# Reshaping a minibinder against a PadR-like regulator

An arginine on one of the target's loops lies against a helix and a strand of the binder, with acidic side chains gathered around it. The target is a PadR-like family transcriptional regulator from Halorientalis, and the binder is a 73-residue miniprotein. All structures and outcomes here reflect a model's predictions, not laboratory measurements.

Target sequence: MSKHDTRSADVSATDLTAFQKEALLAITRLENSDEEPYGLGIKRQLQERLGEEVNHGRLYPNLDDLVDLGLLEKEALDKRTNTYTLSEEGKELLRAYRDYVDEMVSTAL

Starting binder: MSFKIFDTLEELYDYADENYKIIDVEPLGDEIGEMVAEIAVDSPIGEFNVYKNKEGKYVLVPEEDAKEYLKLV

Here is the predicted structure of the unmutated complex.
């Protein structure tokens, strides 16, 4: 079984928009900092990184799309508070993306 | 300018949900004089900050009015 032959059900980084990849990275950053990845926390990380405003109409549909793709897990902490964490598939996607970028940079530079 | 004040956070959330339709909440703490939550809402206002005032009550403040609120405290 090859990790690179998961074509029918799996999503690769090249299937995602730039905004969606940045959202996964923002969530990764929050998780590594032991911060709860609340939607508004993710918004702040994205705005800092992109240098532009990120409104709710862009943010939340994209987070939900990533959940639907199986890359994020959405969990209600209470009645009105949600967090978005990386699924195992989301972590695998990011590791593959890291390895791809590392390979490209190491051979081209 | 006056802001709506609530005795409890749950009363504040119920009001915000009924009037603006809450999308999400980020809790930030519960210390007097601090911002204790942020609320994303499905309305042109977009976001509210929630502050705990000196009396231990909760103040619902549109994000765009945060500077004005902070001048009063």
């Amino acid at each position: 079984m090859s990790k690179h032959d998961t074509r029918s059900a799996d999503v690769s980084a090249t299937d995602l928009t730039a905004f969606q990849k940045e959202a996964l990275l923002a969530i990764t950053r929050l998780e590594n900092s032991d911060e709860e990845p609340y939607g508004l926390g993710i918004k702040r990380q994205l705005q800092e990184r992109l240098g532009e405003e990120v409104n709710h109409g862009r943010l939340y549909p994209n987070l939900d799309d990533l959940v639907d793709l199986g890359l994020l897990e959405k969990e209600a902490l209470d009645k009105r508070t949600n967090t978005y964490t990386l699924s195992e598939e989301g972590k695998e996607l990011l590791r593959a993306y890291r390895d791809y970028v590392d390979e490209m940079v190491s051979t081209a530079l | 300018m006056s802001f709506k004040i609530f005795d409890t956070l749950e009363e504040l959330y119920d009001y915000a949900d009924e009037n603006y339709k809450i999308i999400d909440v980020e809790p930030l703490g519960d210390e007097i004089g601090e911002m204790v939550a942020e609320i994303a809402v499905d309305s042109p206002i977009g976001e509210f900050n929630v502050y705990k005032n000196k009396e231990g009550k909760y103040v619902l403040v549109p994000e765009e009015d945060a500077k004005e609120y902070l001048k009063l405290v």

That arginine is target Arg80. Nearby, the binder's strands meet a largely helical patch that includes target Leu40, Arg44, His56 and Tyr60. Each trial edits the working design, the best binder so far, and is compared with it.

## Trial 1: V25P

Binder Val25, in the first strand, rests against target Arg80 and hydrogen-bonds through its backbone to that residue's backbone and to target Thr81. Can proline do the same job?

Computed binding goes down, and the binder has no reliable placement. Proline lacks a backbone NH, which probably disrupts the pairing.

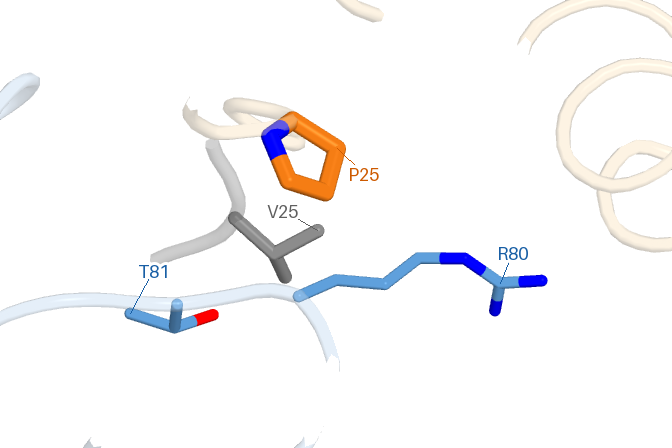
V25P beside target Arg80 and Thr81, with the old side chain gray, the new one orange and target residues blue. Only one of the repeated predictions is pictured each time, with dashes for its possible hydrogen bonds; the text counts only contacts that most of the models share.

## Trial 2: D14E, P27F, E47K

Binder Asp14 and Glu47 form salt bridges with target Arg80 and Lys43 respectively, while binder Pro27 touches target Tyr38 and Thr81. What follows from a longer acid, an aromatic ring and a charge reversal?

The trio is predicted to weaken binding, leaving the pose uncertain. Lysine may repel target Lys43, though no edit is tested alone.

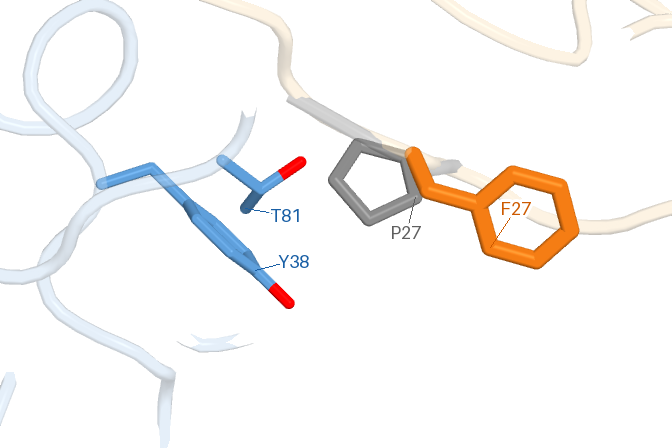
P27F near target Tyr38 and Thr81, with the variant laid onto the earlier design's pose.

## Trial 3: L28K, I39F, I45V

Binder loop residues Leu28 and Ile45 make no lasting target contact, and Ile39 in the second strand only grazes target Leu40. Can such peripheral positions matter?

Computed binding rises sharply, and this becomes the working design. Binder Glu38 gains contact with target Leu40, but Phe39 still only grazes it, Val45 stays unengaged, and Lys28 sits near the like-charged target Arg44. These contacts do not explain the gain.

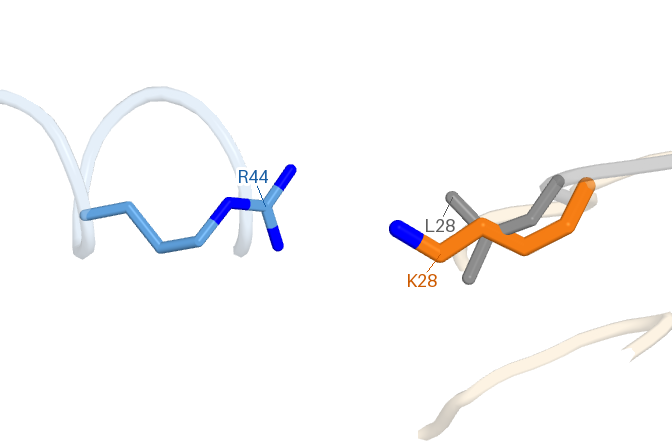
L28K beside target Arg44.

## Trial 4: D24P, A40V

Binder Asp24 lies against target Tyr60 and hydrogen-bonds to it and to the backbones of target Gly39 and Asn82. Binder Ala40 touches target His56. How do nonpolar replacements fare?

The variant is a far poorer predicted binder, with no dependable pose. Proline cannot supply aspartate's hydrogen bonds, and valine may crowd the histidine.

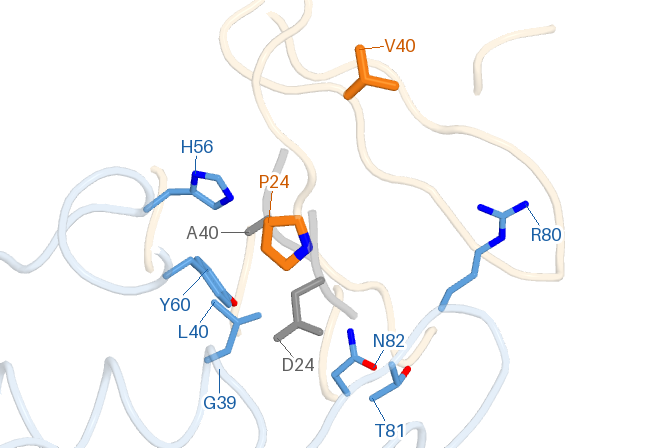
D24P and A40V among target Gly39, His56, Tyr60 and Asn82.

## Trial 5: I22K, I23P, F39H

Binder Ile22 leans on target Arg80, Ile23 covers target His56 and Tyr60, and Phe39 brushes target Leu40. What happens when all three change?

Computed binding falls steeply, and the docking becomes uncertain. Lysine beside an arginine and proline within a strand are both plausible causes.

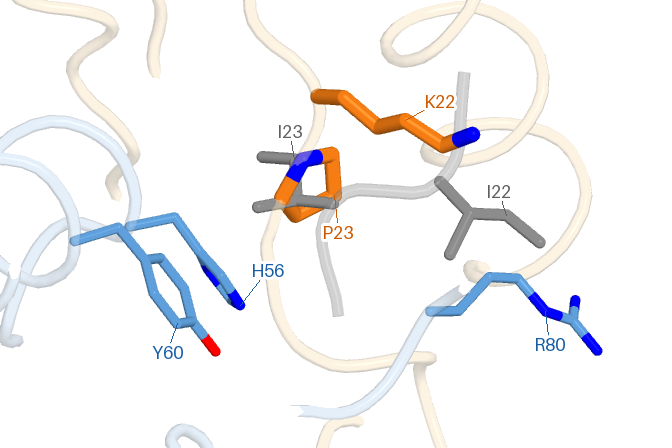
I23P and I22K near target His56, Tyr60 and Arg80.

## Trial 6: Y13D, E26K, F39M

Binder Tyr13 rests on target Arg80, and Phe39 skims target Leu40. Binder Glu26 touches target Tyr38 and Leu40, hydrogen-bonds to the target's Gly41 backbone and pairs with its Arg44. Does redistributing the charge help?

These edits are predicted to weaken binding. Asp13 gains a salt bridge to target Arg80, but binder Glu10 and Asp14 lose theirs. Lys26 keeps nonpolar contact while losing glutamate's polar bonds, a likely cost.

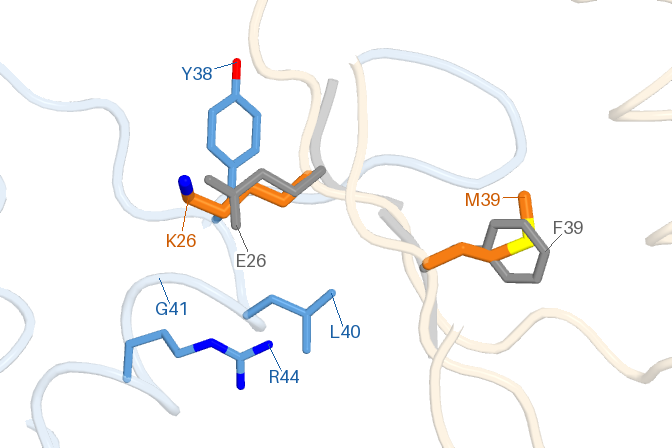
E26K and F39M near target Tyr38, Leu40, Gly41 and Arg44.

## Trial 7: E10Q, E26A, P27S

Binder Glu10 pairs with target Lys79 and Arg80, Glu26 pairs with target Arg44, and Pro27 meets target Tyr38 and Thr81. What do neutral or smaller side chains bring?

Computed binding drops heavily, and no pose is trustworthy. Removing salt bridges and nonpolar contact together may simply take away too much.

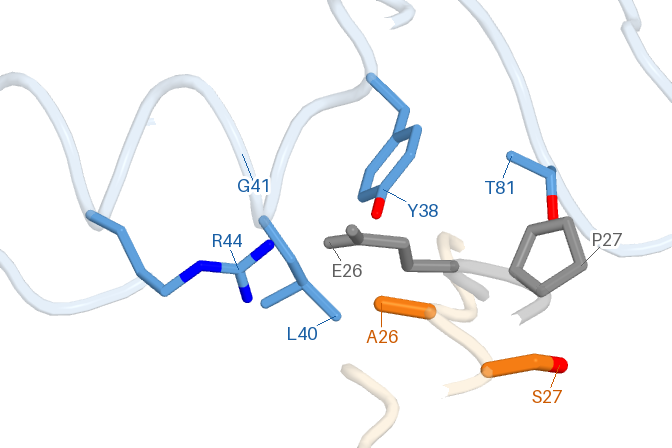
E26A and P27S near target Tyr38, Leu40, Arg44 and Thr81.

## Trial 8: V41I

Binder Val41, in the second strand, hydrogen-bonds to target His56 through its backbone. Does a slightly larger side chain make a difference?

The result is a better predicted binder and the new working design. Ile41 keeps the bond, the backbones of binder Ser43 and Pro44 now also bond to target His56, and binder Val45 reaches target Glu53. Although binder Asp24 loses its bond to target Asn82, isoleucine may settle the following loop more favorably.

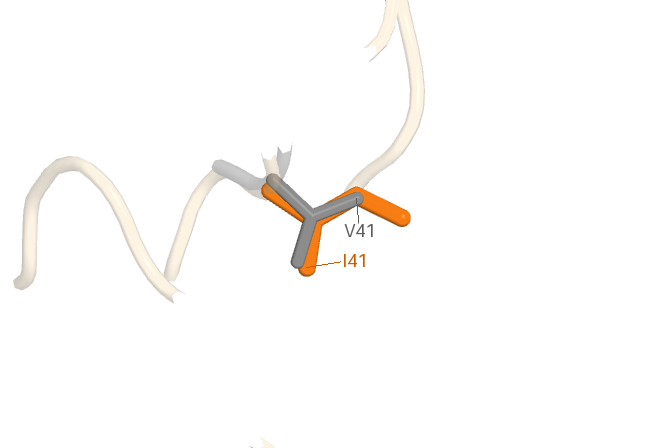
V41I, with no target residue close enough to be drawn.

## Trial 9: I23H, D24S

Binder Ile23 and Asp24 both lie against target Tyr60, with Asp24 hydrogen-bonding to it and to target Gly39. Will histidine and serine serve?

The pair is predicted to weaken binding greatly, and the placement is doubtful. Histidine is more polar than isoleucine, and serine may be too short for aspartate's partners.

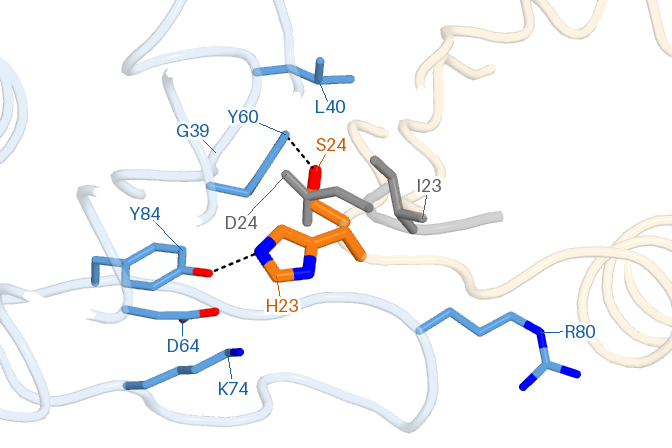
D24S and I23H near target Gly39, Leu40 and Tyr60.

## Trial 10: A40E

Binder Ala40 sits against target His56, with target Lys43 nearby. What does an acid do here?

Computed binding goes down sharply. Glu40 does form a salt bridge with target Lys43 and a hydrogen bond with target His56, but binder Glu26 loses target Gly41 and binder Glu38 loses target Leu40. A long, charged side chain probably fits this space poorly and displaces its neighbors.

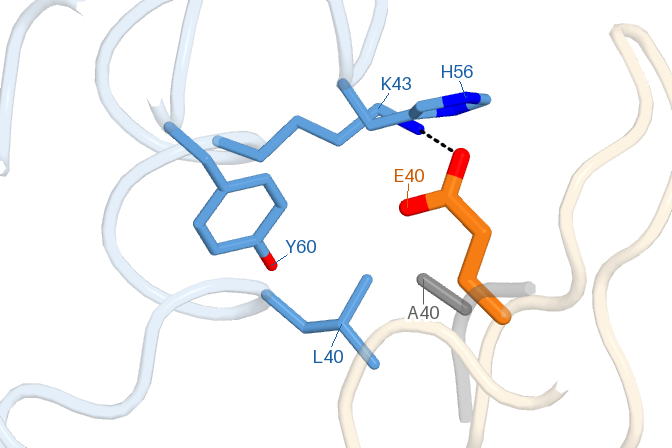
A40E among target Leu40, Lys43, His56 and Tyr60.

## Trial 11: D24F, E26D, A40G

Binder Asp24 bonds to target Gly39 and Tyr60, Glu26 to target Gly41 and Arg44, and Ala40 touches target His56. How does enlarging the first while trimming the others work out?

This is a much poorer predicted binder, without a settled pose. Phenylalanine cannot form aspartate's hydrogen bonds, and the shorter residues may fall short of their partners.

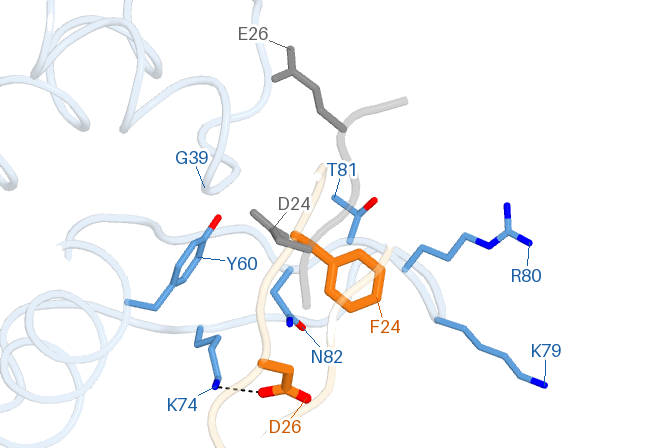
D24F and E26D near target Gly39, Tyr60, Arg80 and Asn82.

## Trial 12: E38Q, E47Y

Binder Glu38 touches target Leu40 and pairs with target Arg44. Binder Glu47, in the third strand, pairs with target Lys43 and hydrogen-bonds to target His56. Can neutral residues replace them?

Computed binding declines steeply. Tyr47 contacts target Leu40, Lys43 and His56, but both salt bridges vanish, as do the bonds from binder Ser43 and Pro44 to target His56. The ring may disturb that loop, though its effect is not isolated.

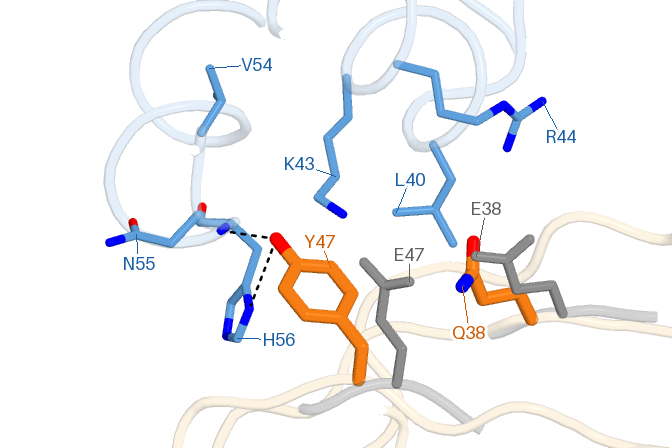
E47Y and E38Q near target Leu40, Lys43, Arg44 and His56.

## Trial 13: V25L, E38V

Binder Val25 lies along target Arg80, backbone bonded to backbone, while Glu38 meets target Leu40 and Arg44. What comes of a longer hydrophobe at one and a shorter, uncharged residue at the other?

Together they are predicted to strengthen binding, and both enter the working design. Leu25 keeps valine's contacts. Val38 still touches target Leu40 but gives up the salt bridge, and binder contacts with target Gly39, Lys79 and Thr81 also lapse. A better nonpolar fit may outweigh these losses.

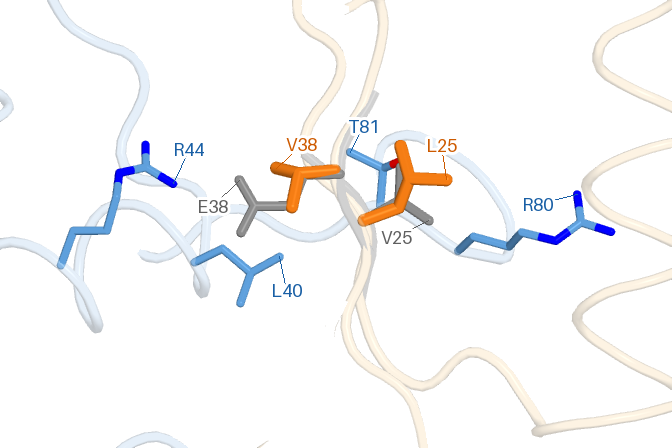
V25L and E38V near target Leu40, Arg44, Arg80 and Thr81.

## Trial 14: Y13W, I23V, L25F

Binder Tyr13 and Leu25 flank target Arg80, and Ile23 covers target His56 and Tyr60. How do larger aromatics and a smaller valine compare?

They make a far poorer predicted binder whose position is unclear. The rings may crowd the arginine, or valine may leave a gap.

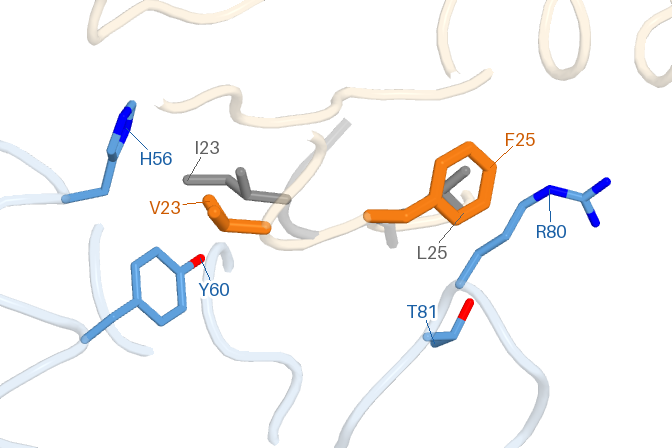
L25F and I23V near target His56, Tyr60 and Arg80.

## Trial 15: D24N, E26D

Binder Asp24 hydrogen-bonds to target Tyr60, and Glu26 reaches target Gly41 and Arg44. Are close chemical relatives interchangeable here?

Computed binding goes down greatly, with no reliable pose. The charge at binder position 24, the reach at 26, or both seem to matter.

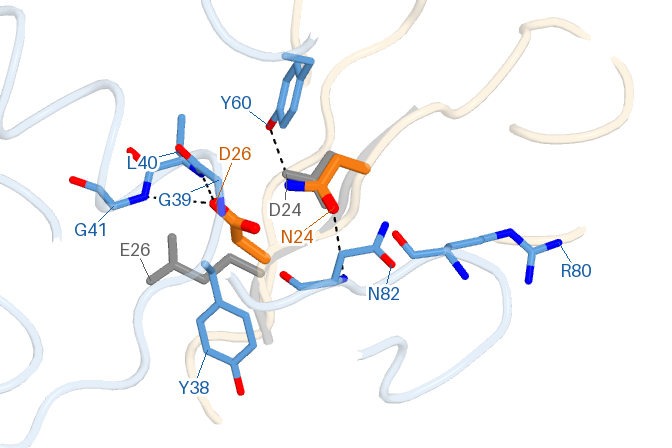
D24N and E26D near target Leu40, Gly41 and Tyr60.

## Trial 16: V38M

Binder Val38 nestles against target Leu40. What does a longer, flexible hydrophobe offer?

It is predicted to weaken binding markedly. Met38 only skims target Leu40 and Arg44, while binder Ala40, Pro44 and Val45 lose contacts. Compact, branched valine probably seats the strand better.

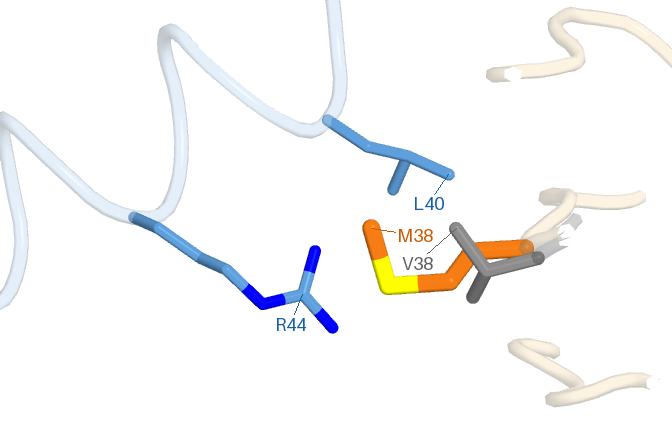
V38M beside target Leu40 and Arg44.

## Trial 17: D24N, F39Y

Binder Asp24 bonds to target Tyr60, and Phe39 lightly touches target Leu40. How does asparagine fare when paired with tyrosine?

Computed binding falls a long way, and the pose is again uncertain. D24N is shared with trial 15, which casts suspicion on the lost charge without proving it responsible.

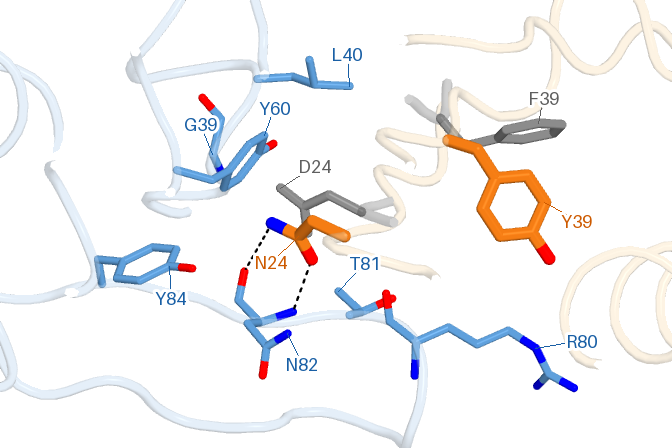
D24N and F39Y near target Leu40, Tyr60 and Asn82.

## What this target wants

The best design comes from trial 13 and carries V25L, L28K, E38V, I39F, V41I and I45V. It is a far better predicted binder than the start, with a confidently modelled interface.

Final binder: MSFKIFDTLEELYDYADENYKIIDLEPKGDEIGEMVAVFAIDSPVGEFNVYKNKEGKYVLVPEEDAKEYLKLV

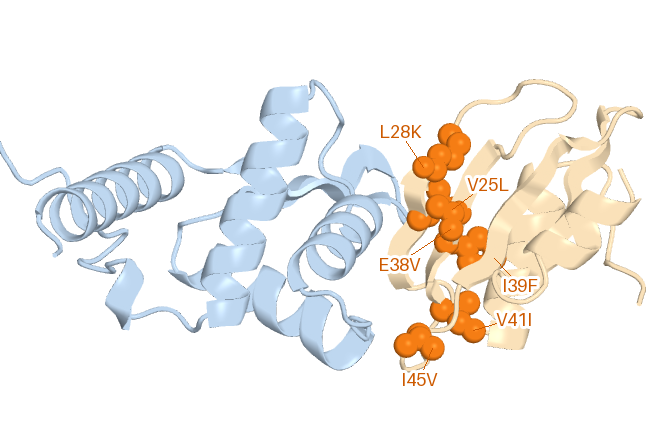
The final complex, with the target pale blue, the binder pale orange and side chains that differ from the start as orange spheres.

Around target Arg80, the predictions favor acids at binder positions 14 and 17, nonpolar contact from Tyr13, Ile22 and Leu25, and a backbone free to hydrogen-bond at 25. They favor binder Ile23 and Asp24 against target Tyr60, Glu26 spanning target Gly41 and Arg44, Pro27 against target Tyr38, and Glu47 opposite target Lys43, although these positions were only edited alongside others.

Against target Leu40 and His56, they favor compact side chains at binder positions 38 and 40, with Ile41 and the following loop offering backbone hydrogen bonds to the histidine. They disfavor proline at 25, glutamate at 40, methionine at 38, and every tested combination replacing Asp24 or Glu26. An added salt bridge is no guarantee of stronger predicted binding, since the fit of its neighbors appears to count as well.